# Side-chain requirements for a minibinder against a RiboL-PSP-HEPN domain

A surface that mixes hydrocarbon with charge sets a binder two tasks: to shield nonpolar side chains from water, and to leave charged ones either solvated or paired. The site studied here, on a bacterial RiboL-PSP-HEPN domain-containing protein, posed this problem across several helices and their adjoining loops.

Target sequence: MPRQDLDVHFAKIDALVSEINAIVPANGGYQSVQFRADLAGLLVVAIAATYETCVKEIMSTYATAQHVKFGGFTGRQYRKLNSKVKVSDLKSYCELFGPDICSTFRNRLKAKKKRILDSRGVNVEMSYEQILTWRHDFAHAWNRNTTIEEAAMTHRAGKIILYLFNEAFEQHWQADA

Starting minibinder, 66 residues: SREIVEEIAKEHGVPKPVDILILLMENEKLLRQLIEILEASEIEDEKIRNILKAMKELKRYLERKR

Here is the predicted structure of the unmutated complex.
């Protein structure tokens, strides 16, 4: 799907962070600290929900562009991912659509991880997986294991996984000529 | 008020985030942003679905009070 469609999804997360900071500033008093801890859990849930939505949309948009009935099948097959959006799951989805798509995803992931790690000291795959782990912990134990700032920073690195997933489908967008 | 938030939380089995729901009642823009994101994802997690239901009922309550 167009990169701009991913940008729209992530802009909603940026807007959410901005609104939280406007309502309960980081340098606010004791009450702001407590509300921010509670909101960090909801923010992580919103980020993870956005990632799941992006995965579904990338696959369904690709499938629909190939054939409307393939789009329909894909939409029904992947309507409920049940948080199965780990990097290993994404590789499996790519493989089911085509070994060439999976190969592209694996190669782009390897190259981007090295580049970002070398330039920023950040592991984008671990950042993506951390969002999913925090969401799981919040959903099961109501645990608030992060801050607004940490979640937002982790998301900015982790979202790169979804751009790479989308690129793998876009490189193979058109059927063989 | 706090009483209506506690009733909504109890109805939807949302025991811990009553303070969050009170904050969202006072900040409708944040409430709408969260509902939009969570509703679009069709989340299956029971606790997250219950919070979403509570948020949506809170939104309906606020709309009636206008």
């Amino acid at each position: 799907m167009p990169r701009q469609d991913l940008d729209v999804h992530f802009a909603k997360i940026d807007a959410l962070v901005s609104e939280i900071n406007a309502i309960v500033p980081a340098n606010g008093g004791y009450q702001s600290v407590q509300f921010r801890a509670d909101l960090a859990g909801l923010l992580v849930v919103a980020i993870a929900a956005t990632y799941e939505t992006c995965v579904k949309e990338i696959m369904s948009t690709y499938a629909t562009a190939q054939h409307v009935k393939f789009g329909g099948f894909t939409g029904r097959q992947y309507r409920k991912l049940n948080s199965k959006v780990k990097v290993s799951d994404l590789k499996s989805y790519c493989e089911l659509f085509g070994p060439d798509i999976c190969s592209t995803f694996r190669n782009r992931l390897k190259a981007k991880k090295k580049r970002i790690l070398d330039s920023r000291g950040v592991n984008v795959e671990m950042s993506y997986e951390q969002i999913l782990t925090w969401r799981h912990d919040f959903a099961h134990a109501w645990n608030r294991n992060t801050t607004i700032e940490e979640a937002a920073m982790t998301h900015r690195a982790g979202k790169i996984i979804l751009y790479l997933f989308n690129e793998a489908f876009e490189q193979h967008w058109q059927a063989d000529a | 008020s706090r009483e209506i938030v506690e009733e909504i939380a109890k109805e939807h089995g949302v025991p811990k985030p009553v303070d969050i729901l009170i904050l969202l009642m006072e900040n409708e823009k944040l409430l709408r942003q969260l509902i939009e994101i969570l509703e679009a994802s069709e989340i299956e997690d029971e606790k997250i679905r219950n919070i979403l239901k509570a948020m949506k009922e809170l939104k309906r309550y606020l709309e009636r009070k206008r």

In each round, a script made several changes to the working design, the best binder so far, and the variant was compared with it. All structures were computed, and each outcome reflected a structure prediction model's assessment of the interface rather than a measurement.

## Helix 3 and its flanks

Round 1 put lysine in place of Leu30, proline in place of Glu36, lysine in place of Leu38 and leucine in place of Ile48. The variant was a far poorer predicted binder than the starting design. It could not be placed reliably on the target, so any explanation rested on the old contacts. Binder Leu30 had lain against the target's Leu16, Glu19, Ile20 and Ile23, and binder Leu38 against its Val45. Lysines probably suited these largely nonpolar sites badly, and proline may have distorted helix 3.

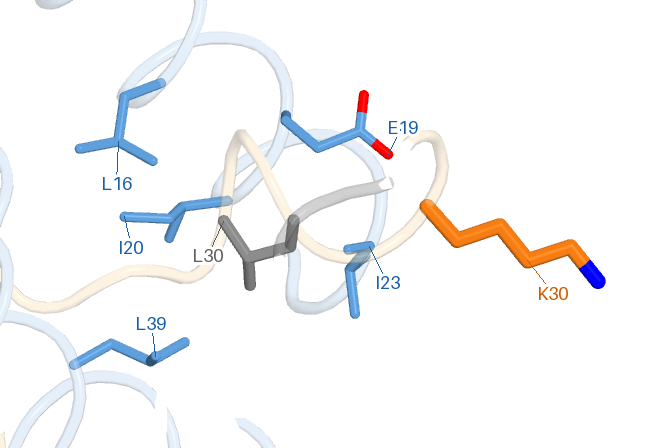
Lysine (orange) in place of Leu30 (gray), overlaid on the earlier pose, with target Leu16, Glu19, Ile20, Ile23 and Leu39 in blue. Here and below, any dashes link polar atoms that lie close in one sampled model; the discussion ignores those that don't recur across predictions.

Round 2 tried methionine in place of Gln33, glycine in place of Ser41 and glutamine in place of Glu44. Predicted binding was essentially unchanged, and the starting design was kept. Methionine settled against target Ala15, Leu16 and Glu19, which glutamine had only grazed. That gain may have been offset by the loss of a backbone hydrogen bond to target Lys56 and a salt bridge to target Lys80.

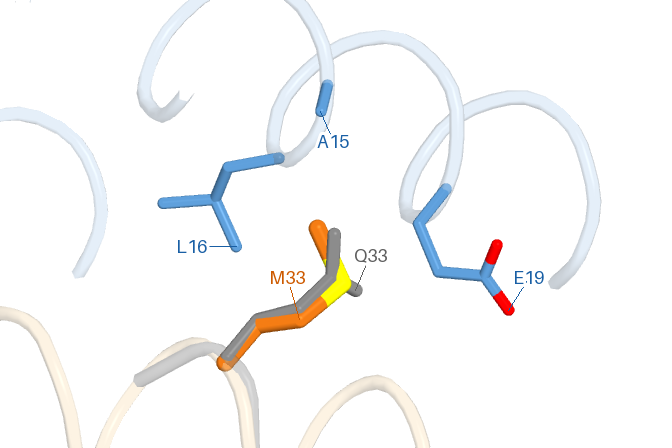
Methionine in place of Gln33, beside target Ala15, Leu16 and Glu19.

Round 3 combined methionine in place of Asp19, proline in place of Leu30, aspartate in place of Glu36 and alanine in place of Ile51. It underperformed severely in silico, yielding no dependable pose. Proline lacks the amide hydrogen that a helix uses, and alanine was probably too short to reach target Trp142 as isoleucine had.

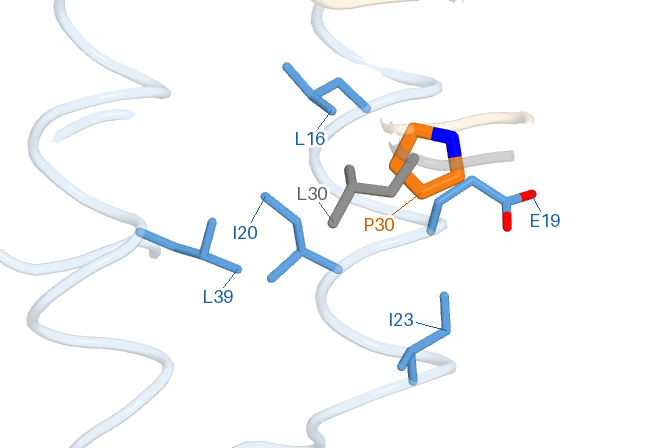
Proline in place of Leu30, with target Leu16, Glu19, Ile20 and Ile23.

With arginine in place of both Asn27 and Leu30, and alanine in place of Gln33, the round 4 variant was predicted to bind much more weakly. Binder Arg27 still touched target Ile23, but Arg30 found no stable partner, and the salt bridges from binder Lys29 to target Glu19 and binder Glu36 to target Lys12 disappeared. Losing the leucine's nonpolar packing seemed the likeliest cause.

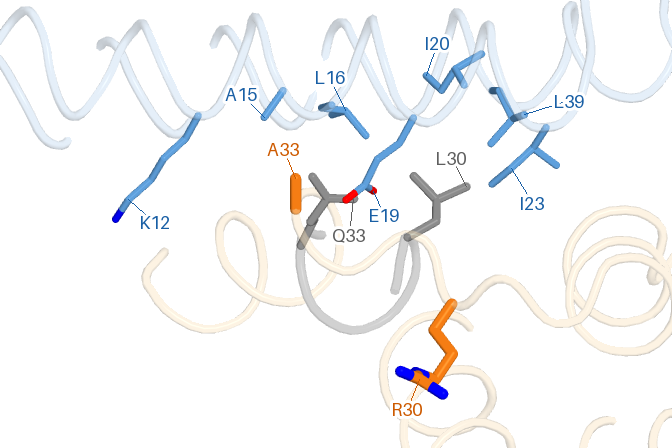
Arginine in place of Leu30 and alanine in place of Gln33, near target Ala15, Leu16, Glu19 and Ile23.

## Helices 2 and 4 and the middle of the site

Round 5 introduced tryptophan in place of Lys16, glutamine in place of Glu36 and leucine in place of Lys47. The variant performed comparably in silico and was not retained. The tryptophan reached target Leu42 and Trp142, while the leucine traded a hydrogen bond to the backbone of target His140 for contact with target Ala139 and Trp142. The salt bridge to target Lys12 was lost, as was packing by binder Pro17, Ile20 and Met55, so gains and losses may have cancelled.

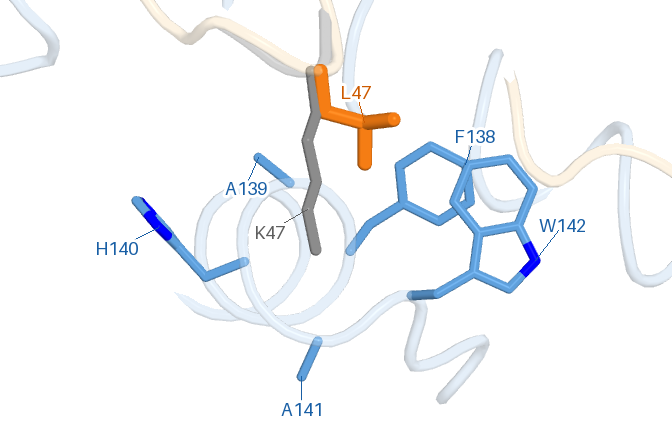
Leucine in place of Lys47, beside target Ala139, His140 and Trp142.

Tryptophan in place of Lys16 returned in round 6, with lysine in place of Ile20 and leucine in place of both Ile37 and Ile51. Predicted binding again stayed level, leaving the working design unaltered. Binder Trp16 hydrogen-bonded to target Asp38, and the new lysine formed a salt bridge with the same carboxylate. Binder Leu37 spread across target Lys12, Ile13, Leu16 and Ala46. However, binder Leu30 withdrew from the target's Leu16 and Ile20, suggesting that contact had mostly been redistributed.

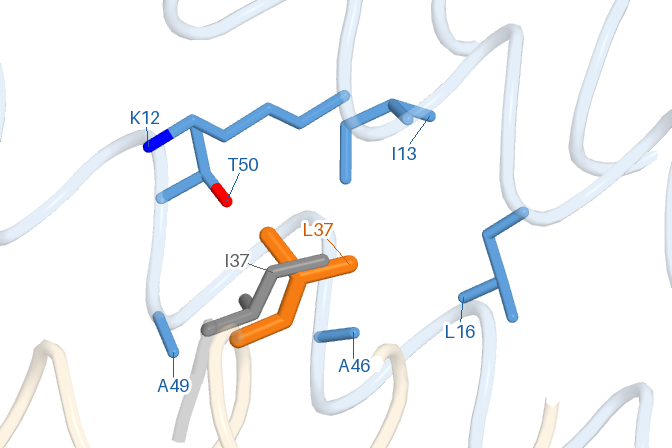
Leucine in place of Ile37, among target Lys12, Ile13, Leu16 and Ala46.

Round 7 brought valine in place of Ile20, isoleucine in place of Leu38, aspartate in place of Glu42 and leucine in place of Lys47. This variant was predicted to bind more tightly, and all four changes entered the working design. The valine rested on target Asp38 and Leu39, the isoleucine covered target Ala46 as well as Val45, and the aspartate met target Lys80. The leucine again lay on target Ala139 and Trp142. A closer nonpolar fit was a plausible cause, although no single change could be credited, and Leu47 had already appeared in a neutral variant.

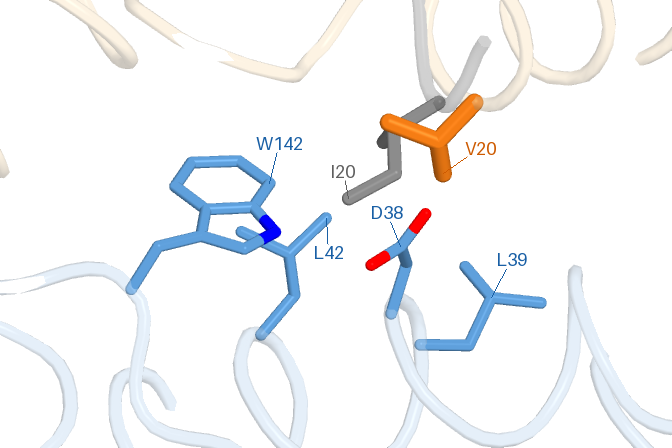
Valine in place of Ile20, with target Asp38, Leu39, Leu42 and Trp142.

## Helix 3 and the following loop

Round 8 placed leucine in place of Val20, lysine in place of Ile37, valine in place of Ile38 and leucine in place of Ala40. The result was a poorer predicted binder than the new working design. Lysine kept the isoleucine's neighbours but brought charge near target Ile13 and Ala46, and the shorter valine no longer reached that alanine. Binder Ser41, Ile43 and Glu44 also lost contacts, consistent with loosening where helix 3 entered the loop.

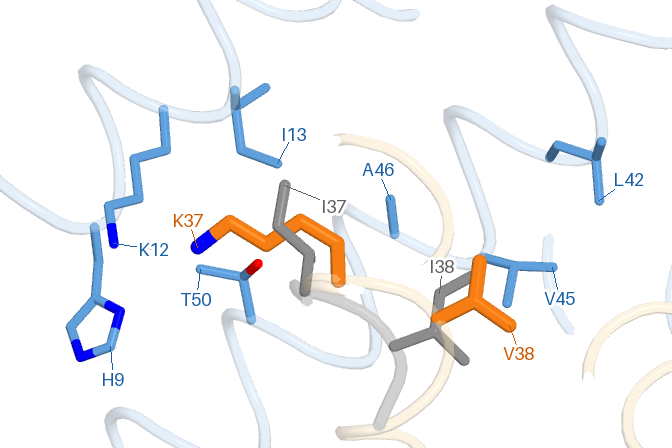
Lysine in place of Ile37 and valine in place of Ile38, near target Lys12, Ile13, Val45 and Ala46.

In round 9, arginine in place of Leu34 accompanied aspartate in place of Glu36 and isoleucine in place of Asp42. Binding was predicted to be far weaker, and no reliable complex emerged. Binder Leu34 had spanned target Leu16 and Leu42, where a charged guanidinium group would probably have been costly to bury.

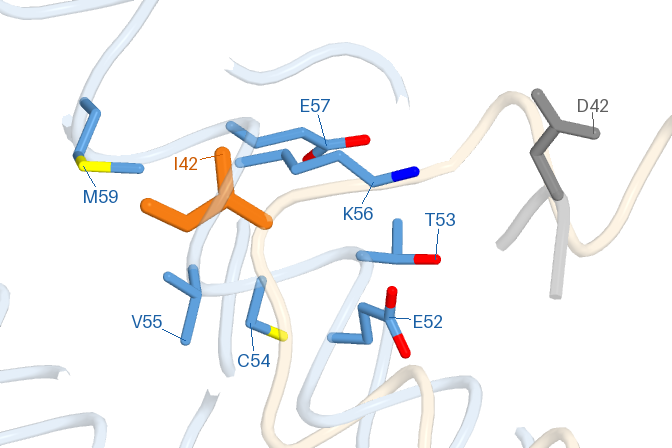
Isoleucine in place of Asp42, overlaid on the earlier pose, with target Glu52, Thr53 and Lys56.

Round 10 tested glycine in place of Lys16, isoleucine in place of Lys29, leucine in place of Ile43 and methionine in place of Asp45. The variant underperformed in silico. Binder Ile29 and Met45 still touched target Glu19 and Arg135, respectively, but could not form the former salt bridges. The glycine and leucine scarcely reached target Trp142 and Ala49. Both lost charge pairing and thinner packing may have contributed.

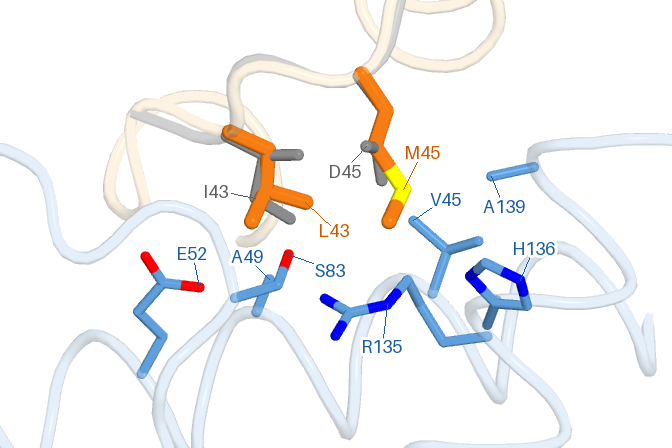
Methionine in place of Asp45 and leucine in place of Ile43, with target Ala49, Arg135 and Ala139.

Round 11 used histidine in place of Asn27, aspartate in place of Glu36 and glycine in place of Ser41. It roughly matched the working design in silico and was set aside. Histidine preserved the contact with target Ile23, whereas aspartate, a methylene shorter than glutamate, lost the salt bridge to target Lys12. Binder Ala40 and Gly41 formed backbone hydrogen bonds to target Thr53, perhaps compensating for the serine's contacts.

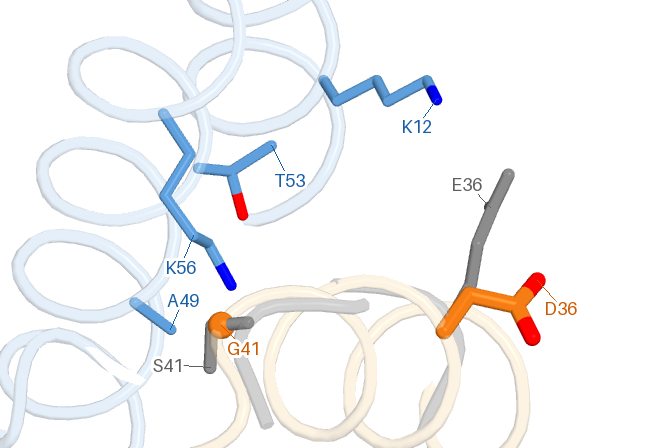
Glycine in place of Ser41 and aspartate in place of Glu36, with target Lys12, Ala49, Thr53 and Lys56.

Asparagine in place of Leu30, aspartate in place of Ile37 and lysine in place of Ile38 made up round 12. This was a much poorer predicted binder, with no trustworthy placement. The original side chains had covered the target's Ile13, Ile20, Ile23, Val45 and Ala46, which presumably offered polar groups little in exchange for their water.

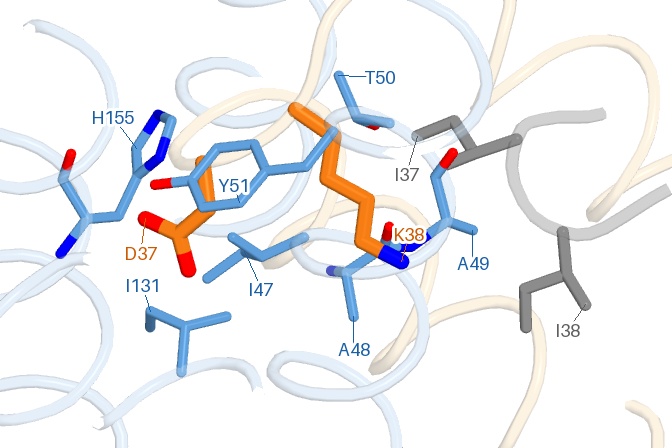
Aspartate in place of Ile37 and lysine in place of Ile38, overlaid on the earlier pose, near target Ala49 and Thr50.

## Contacts around target Trp142 and Glu19

Round 13 combined aspartate in place of Glu36, lysine in place of Glu44 and valine in place of Ile51. Predicted binding hardly moved, and the changes were not kept. The salt bridges to target Lys12 and Lys80 both vanished, with the new lysine sitting close to the like charge of Lys80. Valine retained target Trp142 but not Phe138. These two ion pairs therefore appeared dispensable.

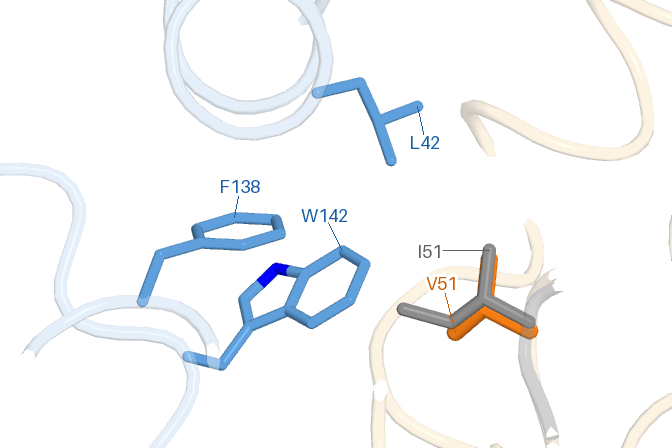
Valine in place of Ile51, beside target Leu42, Phe138 and Trp142.

Round 14 introduced leucine in place of Pro17, glutamate in place of Leu30, aspartate in place of Glu36 and leucine in place of Ile37. The variant underperformed by a wide margin in silico. Binder Glu30 touched only target Ile23, and binder Leu37 moved to target Leu16 and Glu19, suggesting a shifted pose. Because Asp36 and Leu37 had each occurred in neutral variants, the charge at position 30 was the leading suspect.

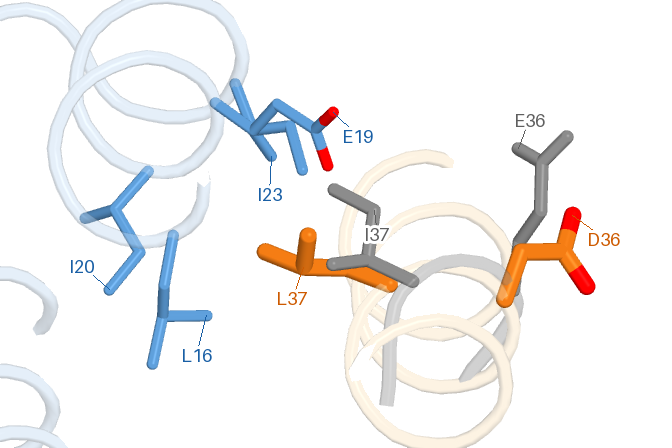
Leucine in place of Ile37 and aspartate in place of Glu36, with the old binder overlaid on the new pose, near target Leu16 and Glu19.

Round 15 put asparagine in place of Val20, phenylalanine in place of Leu23, methionine in place of Ile48 and leucine in place of Ile51. It was predicted to bind far more weakly. Asparagine lost the contact with target Leu39, the leucine only brushed target Trp142, and binder Ile43 and Leu47 left target Ala49 and Ala139. Yet phenylalanine and methionine both gained neighbours, so the contacts did not fully explain the size of the decline.

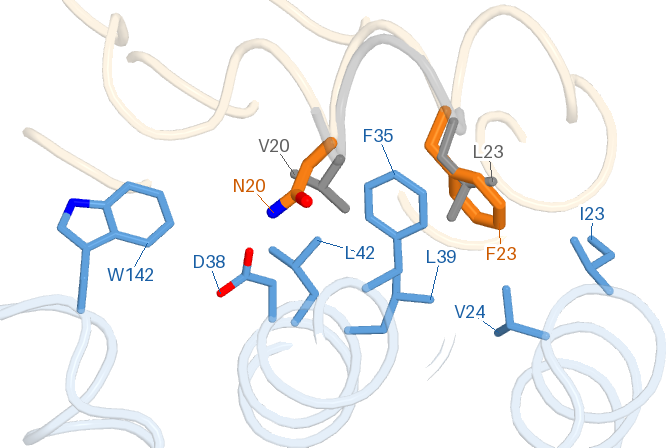
Phenylalanine in place of Leu23 and asparagine in place of Val20, with target Ile23, Val24, Phe35, Asp38 and Leu39.

Round 16 tried alanine in place of Pro17, methionine in place of Gln33 and glutamine in place of Glu44. The variant outperformed the working design in silico, and all three changes were kept. Alanine stayed against target Trp142, methionine covered target Ala15, Leu16 and Glu19, and glutamine met target Lys80 and Asn82. Binder Val20 and Leu30 also gained target Leu42 and Leu39, respectively. The same methionine and glutamine had brought no net gain in round 2, so the benefit may have depended on Ala17, the retained Ser41 or the round 7 changes.

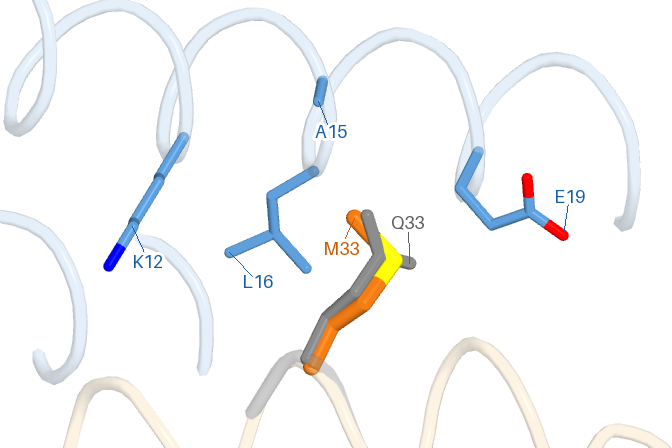
Methionine in place of Gln33, with target Lys12, Ala15, Leu16 and Glu19.

## The interface as a whole

The round 16 design, which also carried the round 7 changes, was the best overall. It was a far better predicted binder than the start, with a confidently modelled interface.

Final sequence: SREIVEEIAKEHGVPKAVDVLILLMENEKLLRMLIEIIEASDIQDELIRNILKAMKELKRYLERKR

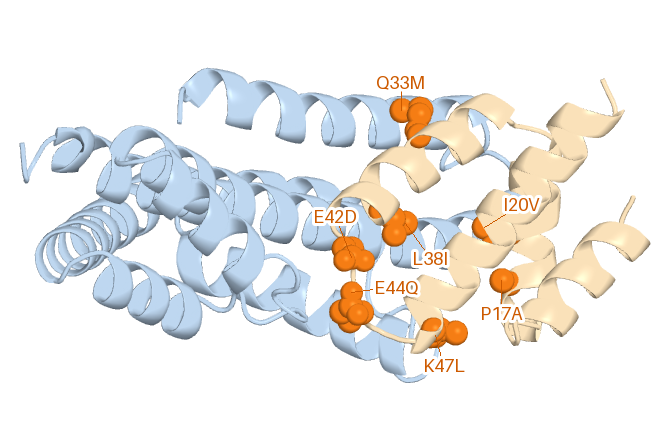
The final complex, with the target in pale blue, the binder in pale orange and side chains that differ from the start as orange spheres.

The predictions favored an aliphatic face on binder helix 3, with Leu30, Leu34, Ile37 and Ile38 covering the target from Ile20 and Ile23 across to Val45 and Ala46. Every variant that replaced Leu30 fared far worse, although always alongside other changes. In the best design, binder Met33 extended this face, Ala17, Val20 and Leu23 supplied nonpolar contacts from helix 2, and Leu47, Ile48 and Ile51 lay around target Ala139 and Trp142.

Among polar positions, the predictions tentatively favored keeping binder Lys29 opposite target Glu19 and binder Asp45 opposite target Arg135, while positions 36, 41 and 44 were more forgiving. They disfavored proline within helix 3 and charged or polar side chains at binder positions 30, 34, 37 and 38, and they did not reward added bulk for its own sake.